# A nanobody against D-fructose-6-phosphate amidotransferase

Our target is a bacterial D-fructose-6-phosphate amidotransferase, possibly just one domain of it: MAVYSISSINVKDWDKYREYMELVPAIIEQYGGRYLVRGGEIIADNTNWGLNRIVILEFPTIEQMDAFRNSSEYAPVASIRHEAADTVGFTVSNNE

Our starting nanobody is: EVQLVESGGGLVQAGGSLRLSCVASGITIKNKFMAWYRQPPGNERDWVATITRKNTYYADSVKGRFTVSRDNAKNTLYLQMNSLEPEDTATYYCWDFKLRIWGQGTLVTVSS

Predicted complex (target, then binder):
């Protein structure tokens, strides 16, 4: 069952965030993930959430997403993102 | 043929200092994204520190005690380790993010 990580990312330091953006795609791919949305234009917004940069990742299973998140390869890259940005988000499945 | 060779490990008392070296051959390390990892005995490999083109980053457990740097003229990455604790005992590895290669490691043992 595929899972989706949906994030709104408030970038505070774009120089550091660009370094993160360079490193993370290879690690996502290593764990079977792919980008569905990577900072695309928000066309319509009828929320009051204060949305920022939107990223949506798909993984084939929750186990692969968890393996990615907990991986030693991702740890240094996650640290860059934490210094560069504030992130809120959630994970959902593709089916009811 | 690309090689990363770590050195400078040894036995040190708690509270002491040690500087590790990672000498690169077959590549130039200037502007490369590189990291130090460590593997404590019987445990998984943990991230320690990263150096990028303009920045350095550290695991919470080593912040304020360890410093990563490089000397482009010597093609060498360093890890300065201060205020060492027994929990820092591990084999330390140098890592290149783009080539995804490891060095062979250098053992650090911190006695209490």
């Amino acid at each position: 069952m595929a899972v989706y990580s949906i994030s709104s990312i408030n970038v505070k330091d774009w120089d550091k965030y660009r370094e993160y953006m360079e490193l993370v795609p290879a690690i996502i791919e290593q764990y079977g993930g792919r980008y569905l949305v990577r900072g695309g234009e928000i066309i319509a917004d009828n929320t009051n959430w204060g949305l920022n940069r939107i990223v949506i990742l798909e993984f084939p299973t929750i186990e692969q997403m968890d393996a990615f998140r907990n991986s030693s390869e991702y740890a240094p890259v996650a640290s860059i993102r934490h210094e560069a940005a504030d992130t809120v988000g959630f994970t959902v499945s593709n089916n009811e | 043929e690309v090689q990363l060779v770590e050195s400078g490990g040894g036995l040190v008392q708690a509270g002491g200092s040690l500087r590790l070296s990672c000498v690169a051959s077959g590549i130039t390390i200037k502007n490369k994204f590189m990291a130090w990892y460590r593997q404590p005995p019987g445990n998984e490999r943990d991230w320690v520190a990263t150096i990028t083109r303009k920045n350095t980053y550290y695991a919470d457990s080593v912040k304020g005690r360890f410093t990563v740097s490089r000397d482009n003229a010597k093609n060498t990455l360093y890890l300065q380790m201060n205020s060492l604790e027994p929990e820092d005992t591990a084999t330390y590895y140098c890592w290149d993010f783009k080539l995804r290669i490891w060095g062979q490691g250098t053992l650090v043992t911190v006695s209490s």

The site is mostly helical. One stretch of the target runs from Asp15 to Gln30, including Glu19, Glu22 and Leu23. The other runs from the loop residues Ser72 and Glu73 through Pro76 to Glu83. The nanobody meets them with all three CDRs and with Tyr37 and Trp47 of its framework. I number each chain sequentially, without an antibody scheme.

Every structure and effect I describe is a model's prediction, plausible but never measured. Each trial mutates the best design so far, which I'll call the working design.

## F97W

We begin in CDR3, where the binder's Phe97 rests against the target's Leu23 and Pro76. For F97W against this target, the prediction is unfavorable. Tryptophan keeps both contacts and adds Ile27, Glu73 and Val77. Perhaps the larger ring crowds the site, but touching more residues is evidently not enough.

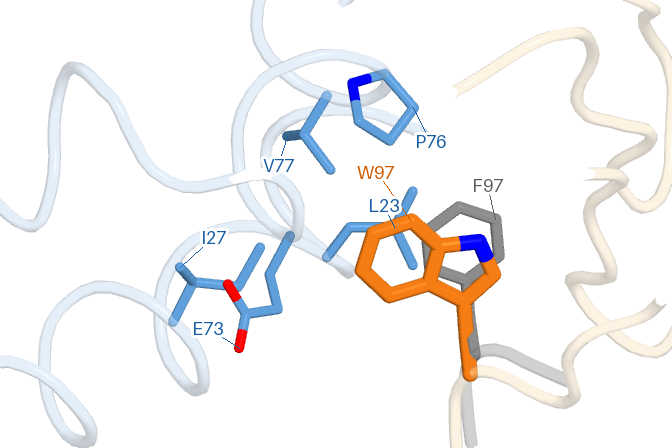
F97W near the target's Leu23, Ile27 and Pro76, with the old side chain in gray, the new one in orange and target residues in blue. Only one of the repeated predictions is pictured each time, with dashes for its possible hydrogen bonds; the text follows the consensus of the predictions, so the two can differ.

## Y58F and R100N

The binder's Tyr58, in CDR2, only grazes the target's Ser79, while Arg100, in CDR3, hydrogen-bonds to Gln30. If I had to sum up the prediction for this pair, it'd be much worse. The model cannot place the nanobody reliably. Asparagine may be too short to reach Gln30, though I can't separate the two mutations.

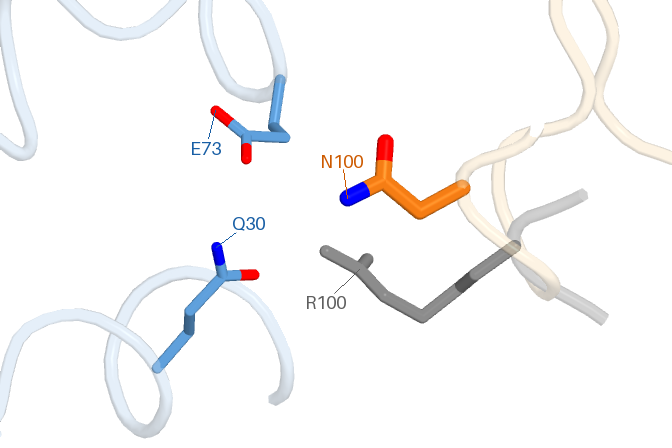
R100N beside the target's Gln30 and Glu73.

## Y57W and F97M

Tyr57, in CDR2, lies against the target's Lys16, Ile80 and Glu83 and hydrogen-bonds to Glu19. Phe97 covers Leu23 and Pro76. Introducing Y57W and F97M lowers the binder's predicted affinity. Both replacements keep the packing partners, and the binder's Lys98 gains a salt bridge to Glu22. But the bond from position 57 to Glu19 goes with the tyrosine hydroxyl, which may be part of the cost.

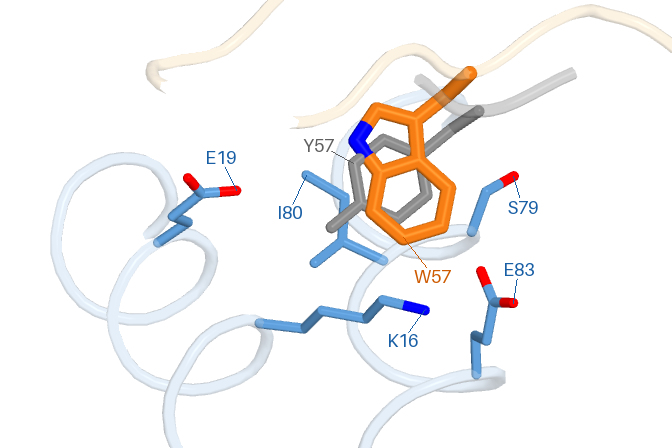
Y57W among the target's Lys16, Glu19, Ile80 and Glu83.

## R100F

Now we change Arg100 alone, the binder's hydrogen-bond partner for the target's Gln30. The model's verdict on R100F is strongly unfavorable. No dependable binding arrangement emerges. A phenyl ring has neither the charge nor the hydrogen-bond donors of arginine, and this edge of the site may need one or both.

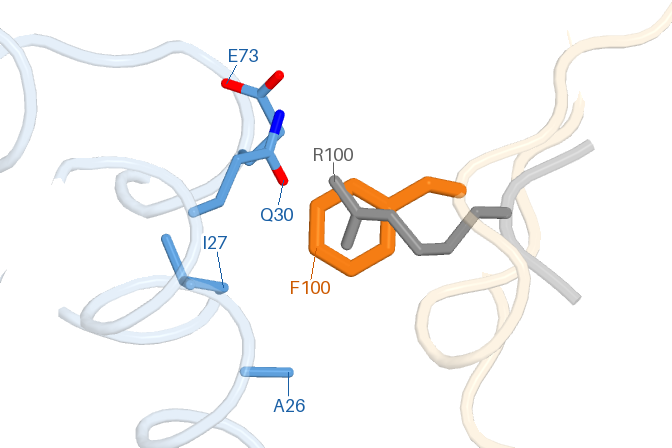
R100F near the target's Ile27, Gln30 and Glu73.

## R100L

Here the same arginine, bonded to Gln30, becomes leucine. Summed up briefly, the prediction is far worse. Again the nanobody's position is uncertain. Since an aliphatic side chain fails as well, I suspect the trouble lies in what we remove.

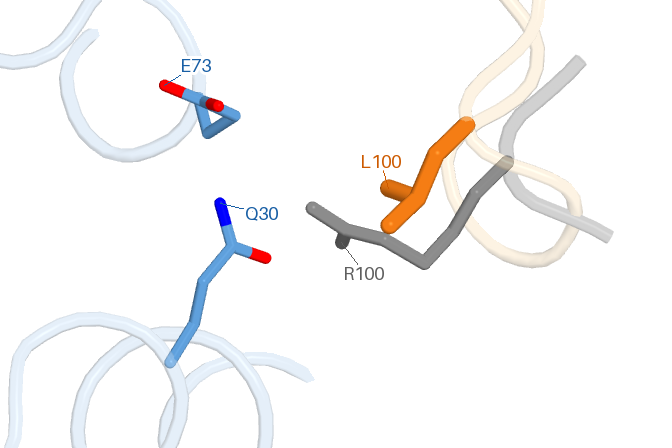
R100L beside the target's Gln30 and Glu73.

## Y57G and R100L

This trial changes Tyr57, which spans the target's Lys16, Glu19, Ile80 and Glu83, along with Arg100, the link to Gln30. Introducing both sharply lowers the expected affinity, and the model settles on no trustworthy complex. Glycine removes a whole side chain, but R100L does this much harm alone, so we learn little about position 57.

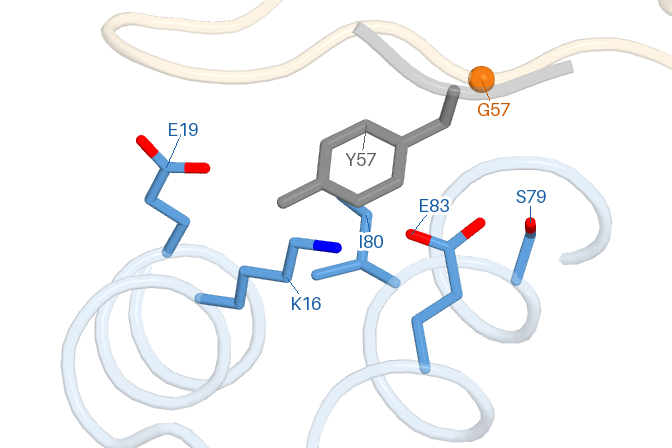
Y57G with the target's Lys16, Glu19, Ile80 and Glu83.

## R100W

Next, tryptophan replaces the arginine that bonds to the target's Gln30. Against this target, R100W comes out unfavorable in the model. The hydrogen bond disappears, but the ring lies against Ile27, Gln30 and Glu73. That broad contact may explain why the loss is milder than with phenylalanine or leucine.

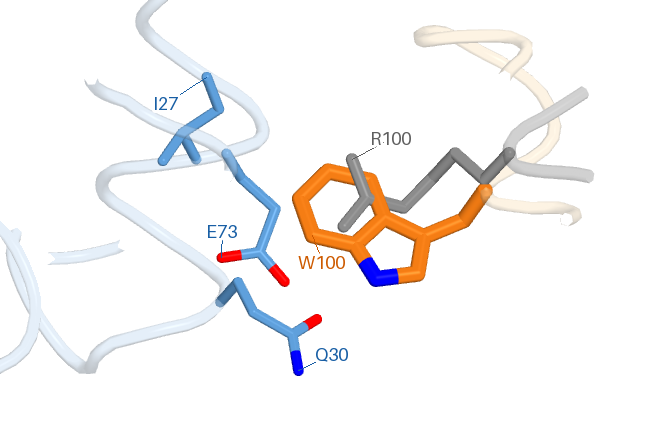
R100W with the target's Ile27, Gln30 and Glu73.

## F33Y and R53E

Phe33, in CDR1, sits against the target's Glu19, Glu22 and Leu23, and Arg53, in CDR2, just brushes Glu19. In a word, the prediction for this pair is better. Tyr33 keeps the ring's contacts and adds a hydrogen bond to Glu22, while Glu53 stays marginal. The new hydroxyl is a tempting explanation, but neither mutation is tested alone. Both enter the working design.

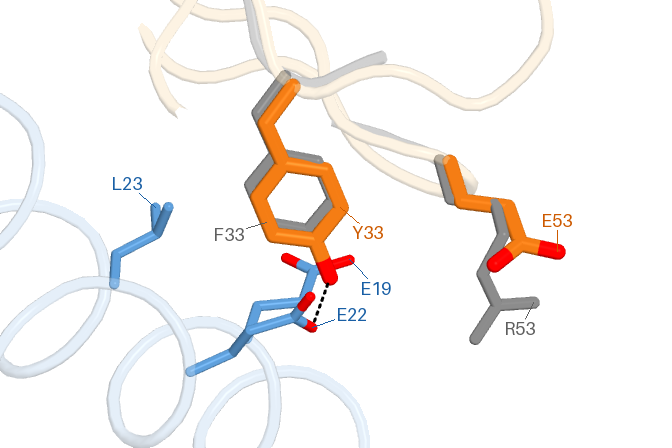
F33Y and R53E near the target's Glu19, Glu22 and Leu23.

## Y33W and R100W

Our Tyr33 now contacts the target's Glu19, Glu22 and Leu23 and bonds to Glu22, and Arg100 still bonds to Gln30. Putting tryptophan at both positions greatly lowers predicted affinity. There is no reliable placement to inspect. R100W already costs something alone, and a bulkier ring without the hydroxyl at 33 may compound that.

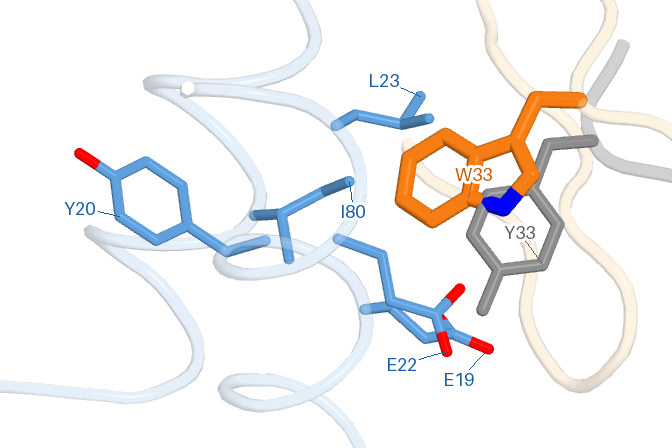
Y33W near the target's Glu19, Glu22 and Leu23.

## T50V

Thr50, in CDR2, hardly reaches the target's Pro76. For T50V, the forecast is favorable. Valine makes proper contact with the proline, and the binder's Asn55 shifts its packing from Lys16 to Glu19. Swapping a hydroxyl for a methyl at nearly constant size probably suits the nonpolar proline ring. We carry Val50 forward.

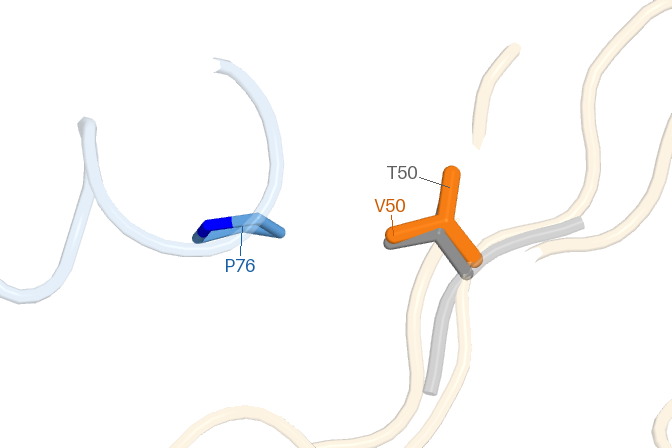
T50V beside the target's Pro76.

## T52G

Thr52, also in CDR2, both touches and hydrogen-bonds to the target's Glu19. If I had to give T52G one word, it'd be neutral, as modelled. Glycine makes almost no contact, but the backbone of the binder's Glu53 and Lys54 now bonds to Glu19, plausibly making up the difference. The working design keeps Thr52.

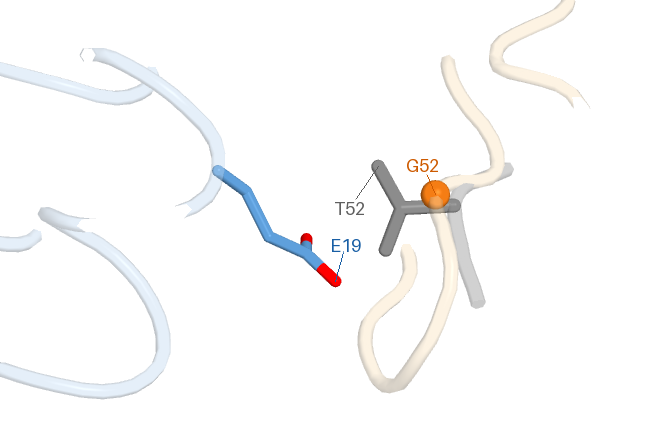
T52G beside the target's Glu19.

## Y33T and Y57M

These mutations replace two binder tyrosines: Tyr33, over Glu19, Glu22 and Leu23, and Tyr57, over Lys16, Glu19, Ile80 and Glu83. Introducing them cuts the computed affinity steeply. Thr33 touches only Leu23, and Met57 lies against Ser79, Ile80 and Glu83. The binder's Lys54 backbone picks up Glu19 and its Asn55 regains Lys16, apparently too little to replace two rings and their hydrogen bonds to the glutamates.

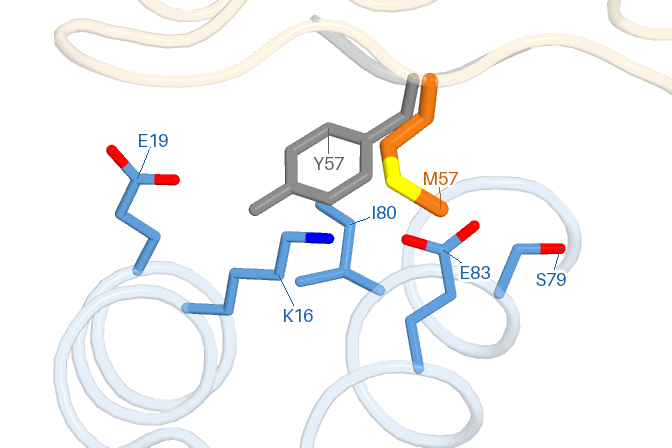
Y57M with the target's Lys16, Glu19, Ser79, Ile80 and Glu83.

## R100K

We return to Arg100 and its hydrogen bond to the target's Gln30. For R100K, the model predicts essentially no effect. Lysine keeps that bond, and the binder's Lys54 backbone gains one to Glu19. This suggests that a long, positively charged donor is what suits position 100. Arginine stays in the working design.

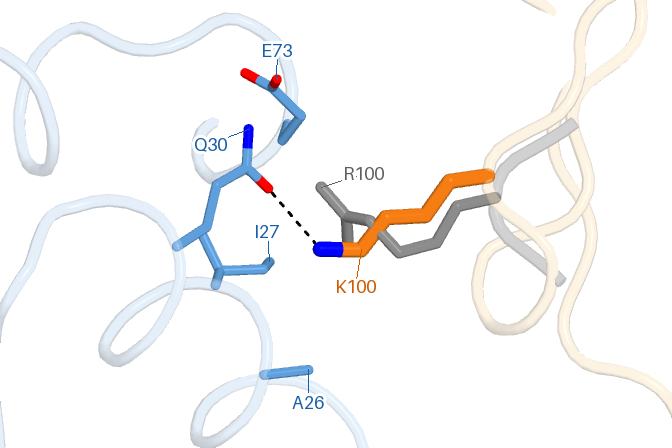
R100K near the target's Ile27, Gln30 and Glu73.

## Y33F and V50F

Tyr33 bonds to the target's Glu22 while contacting Glu19 and Leu23, and Val50 rests on Pro76. My summary of the prediction for these two phenylalanines is much worse. Phe33 keeps its packing but loses the hydrogen bond, and Phe50 reaches Leu23, Pro76, Val77 and Ile80.

Elsewhere in the binder, Tyr37 leaves Pro76, Tyr57 loses its bond to Glu19, and Asn55 moves its packing from Glu19 to Lys16, although the Lys54 backbone gains a bond to Glu19. The large ring at 50 may be displacing its neighbors, but the two mutations share this result.

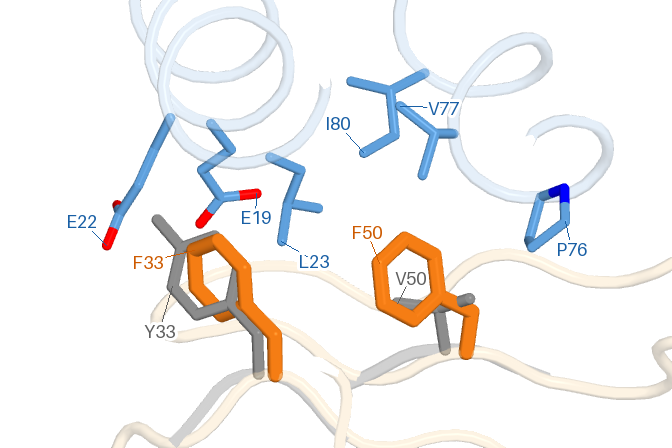
Y33F and V50F with the target's Glu22, Leu23, Pro76, Val77 and Ile80.

## T52S and N55H

In CDR2, Thr52 and Asn55 each touch the target's Glu19 and hydrogen-bond to it. Introducing T52S and N55H raises predicted affinity. Serine keeps its bond with less bulk, while histidine keeps its own and extends the contact to Asp15 and Lys16. Wider coverage with both bonds intact is a likely reason, and the pair joins the working design.

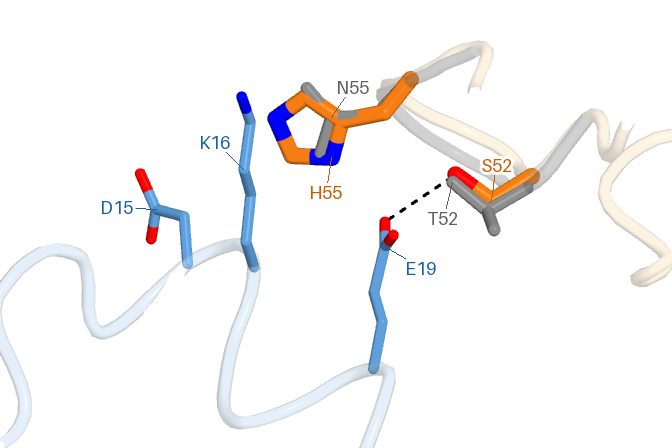
T52S and N55H near the target's Asp15, Lys16 and Glu19.

## H55N and R100V

His55 now covers the target's Asp15, Lys16 and Glu19, bonding to the glutamate, and Arg100 holds Gln30. For this pair, the computed effect is unfavorable. Asn55 retains only Glu19, Val100 makes no lasting contact, and the binder's Tyr37 slips off Pro76. Either mutation could contribute. The contacts don't explain why this loss is milder than with leucine at 100.

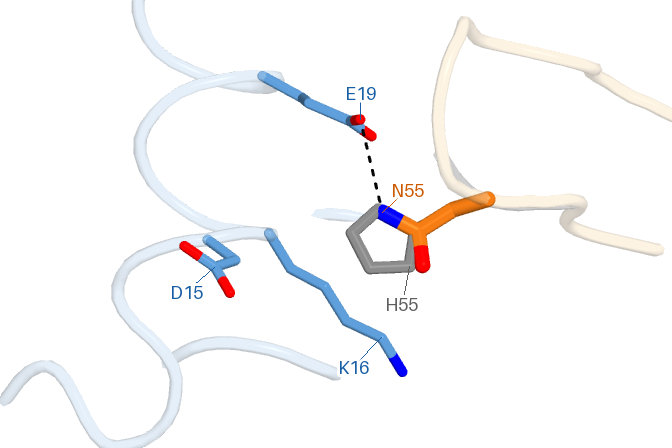
H55N with the target's Asp15, Lys16 and Glu19.

## Y33I and F97R

The binder's Tyr33 and Phe97 both touch the target's Leu23, with Tyr33 also on Glu19 and Glu22, and Phe97 on Pro76. Put briefly, the prediction is far worse. The model finds no convincing way to seat the nanobody. Isoleucine cannot bond to Glu22, and arginine brings a charge to a nonpolar patch, so both are plausible causes.

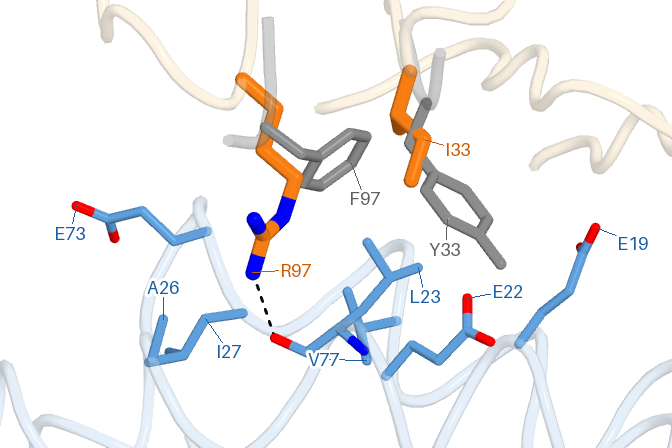
Y33I and F97R near the target's Glu19, Glu22, Leu23 and Val77.

## S52A and Y57S

Ser52 and Tyr57 both hydrogen-bond to the target's Glu19, and the tyrosine also lies along Lys16, Ile80 and Glu83. Introducing S52A and Y57S lowers the expected affinity a great deal. Ala52 merely touches Glu19, and Ser57 bonds to Ser79 and Glu83 instead. The binder's Val50 gains Ile80, but Tyr37 loses Pro76, and Glu53 makes a backbone bond to Glu19 while bringing the two negative charges close. Since glycine is tolerated at 52 earlier, I suspect the missing ring at 57, though this trial can't prove it.

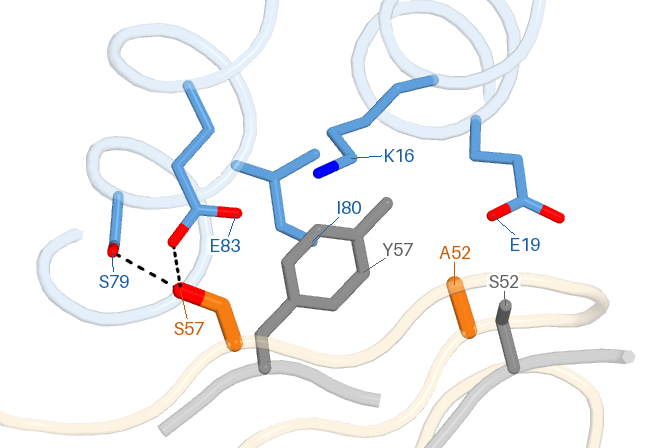
S52A and Y57S with the target's Lys16, Glu19, Ser79 and Glu83.

## The resulting design

The best design overall carries F33Y, T50V, T52S, R53E and N55H. It is predicted to be far better than the start, and the model is confident of its interface.

Here is its sequence: EVQLVESGGGLVQAGGSLRLSCVASGITIKNKYMAWYRQPPGNERDWVAVISEKHTYYADSVKGRFTVSRDNAKNTLYLQMNSLEPEDTATYYCWDFKLRIWGQGTLVTVSS

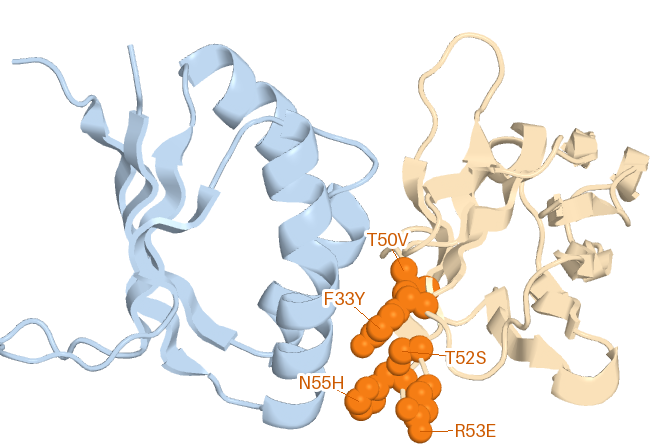
The whole final complex, with the target in pale blue, the binder in pale orange and the side chains that differ from the start as orange spheres.

## What this target wants from a binder

The predictions favor hydrogen-bond donors around the target's glutamates. The binder's Ser52, His55 and Tyr57 converge on Glu19, and Tyr33 bonds to Glu22. The rings also supply packing, with Tyr33 on Leu23, His55 on Asp15 and Lys16, and Tyr57 reaching Ile80 and Glu83. Position 52 looks the most forgiving of these.

Around the target's Pro76, they favor nonpolar surface of the appropriate size: a compact valine at 50 and phenylalanine at 97. The framework's Tyr37 and Trp47 also sit here, with Tyr37 bonding to the backbone of Ser72, but neither is varied. At 100, they favor arginine or lysine to reach Gln30.

What they discourage is a hydrophobic residue at 100, tryptophan at 97, and combinations that give up the tyrosine at 33 or 57. Above all, be wary of bulk that adds contacts while costing existing hydrogen bonds.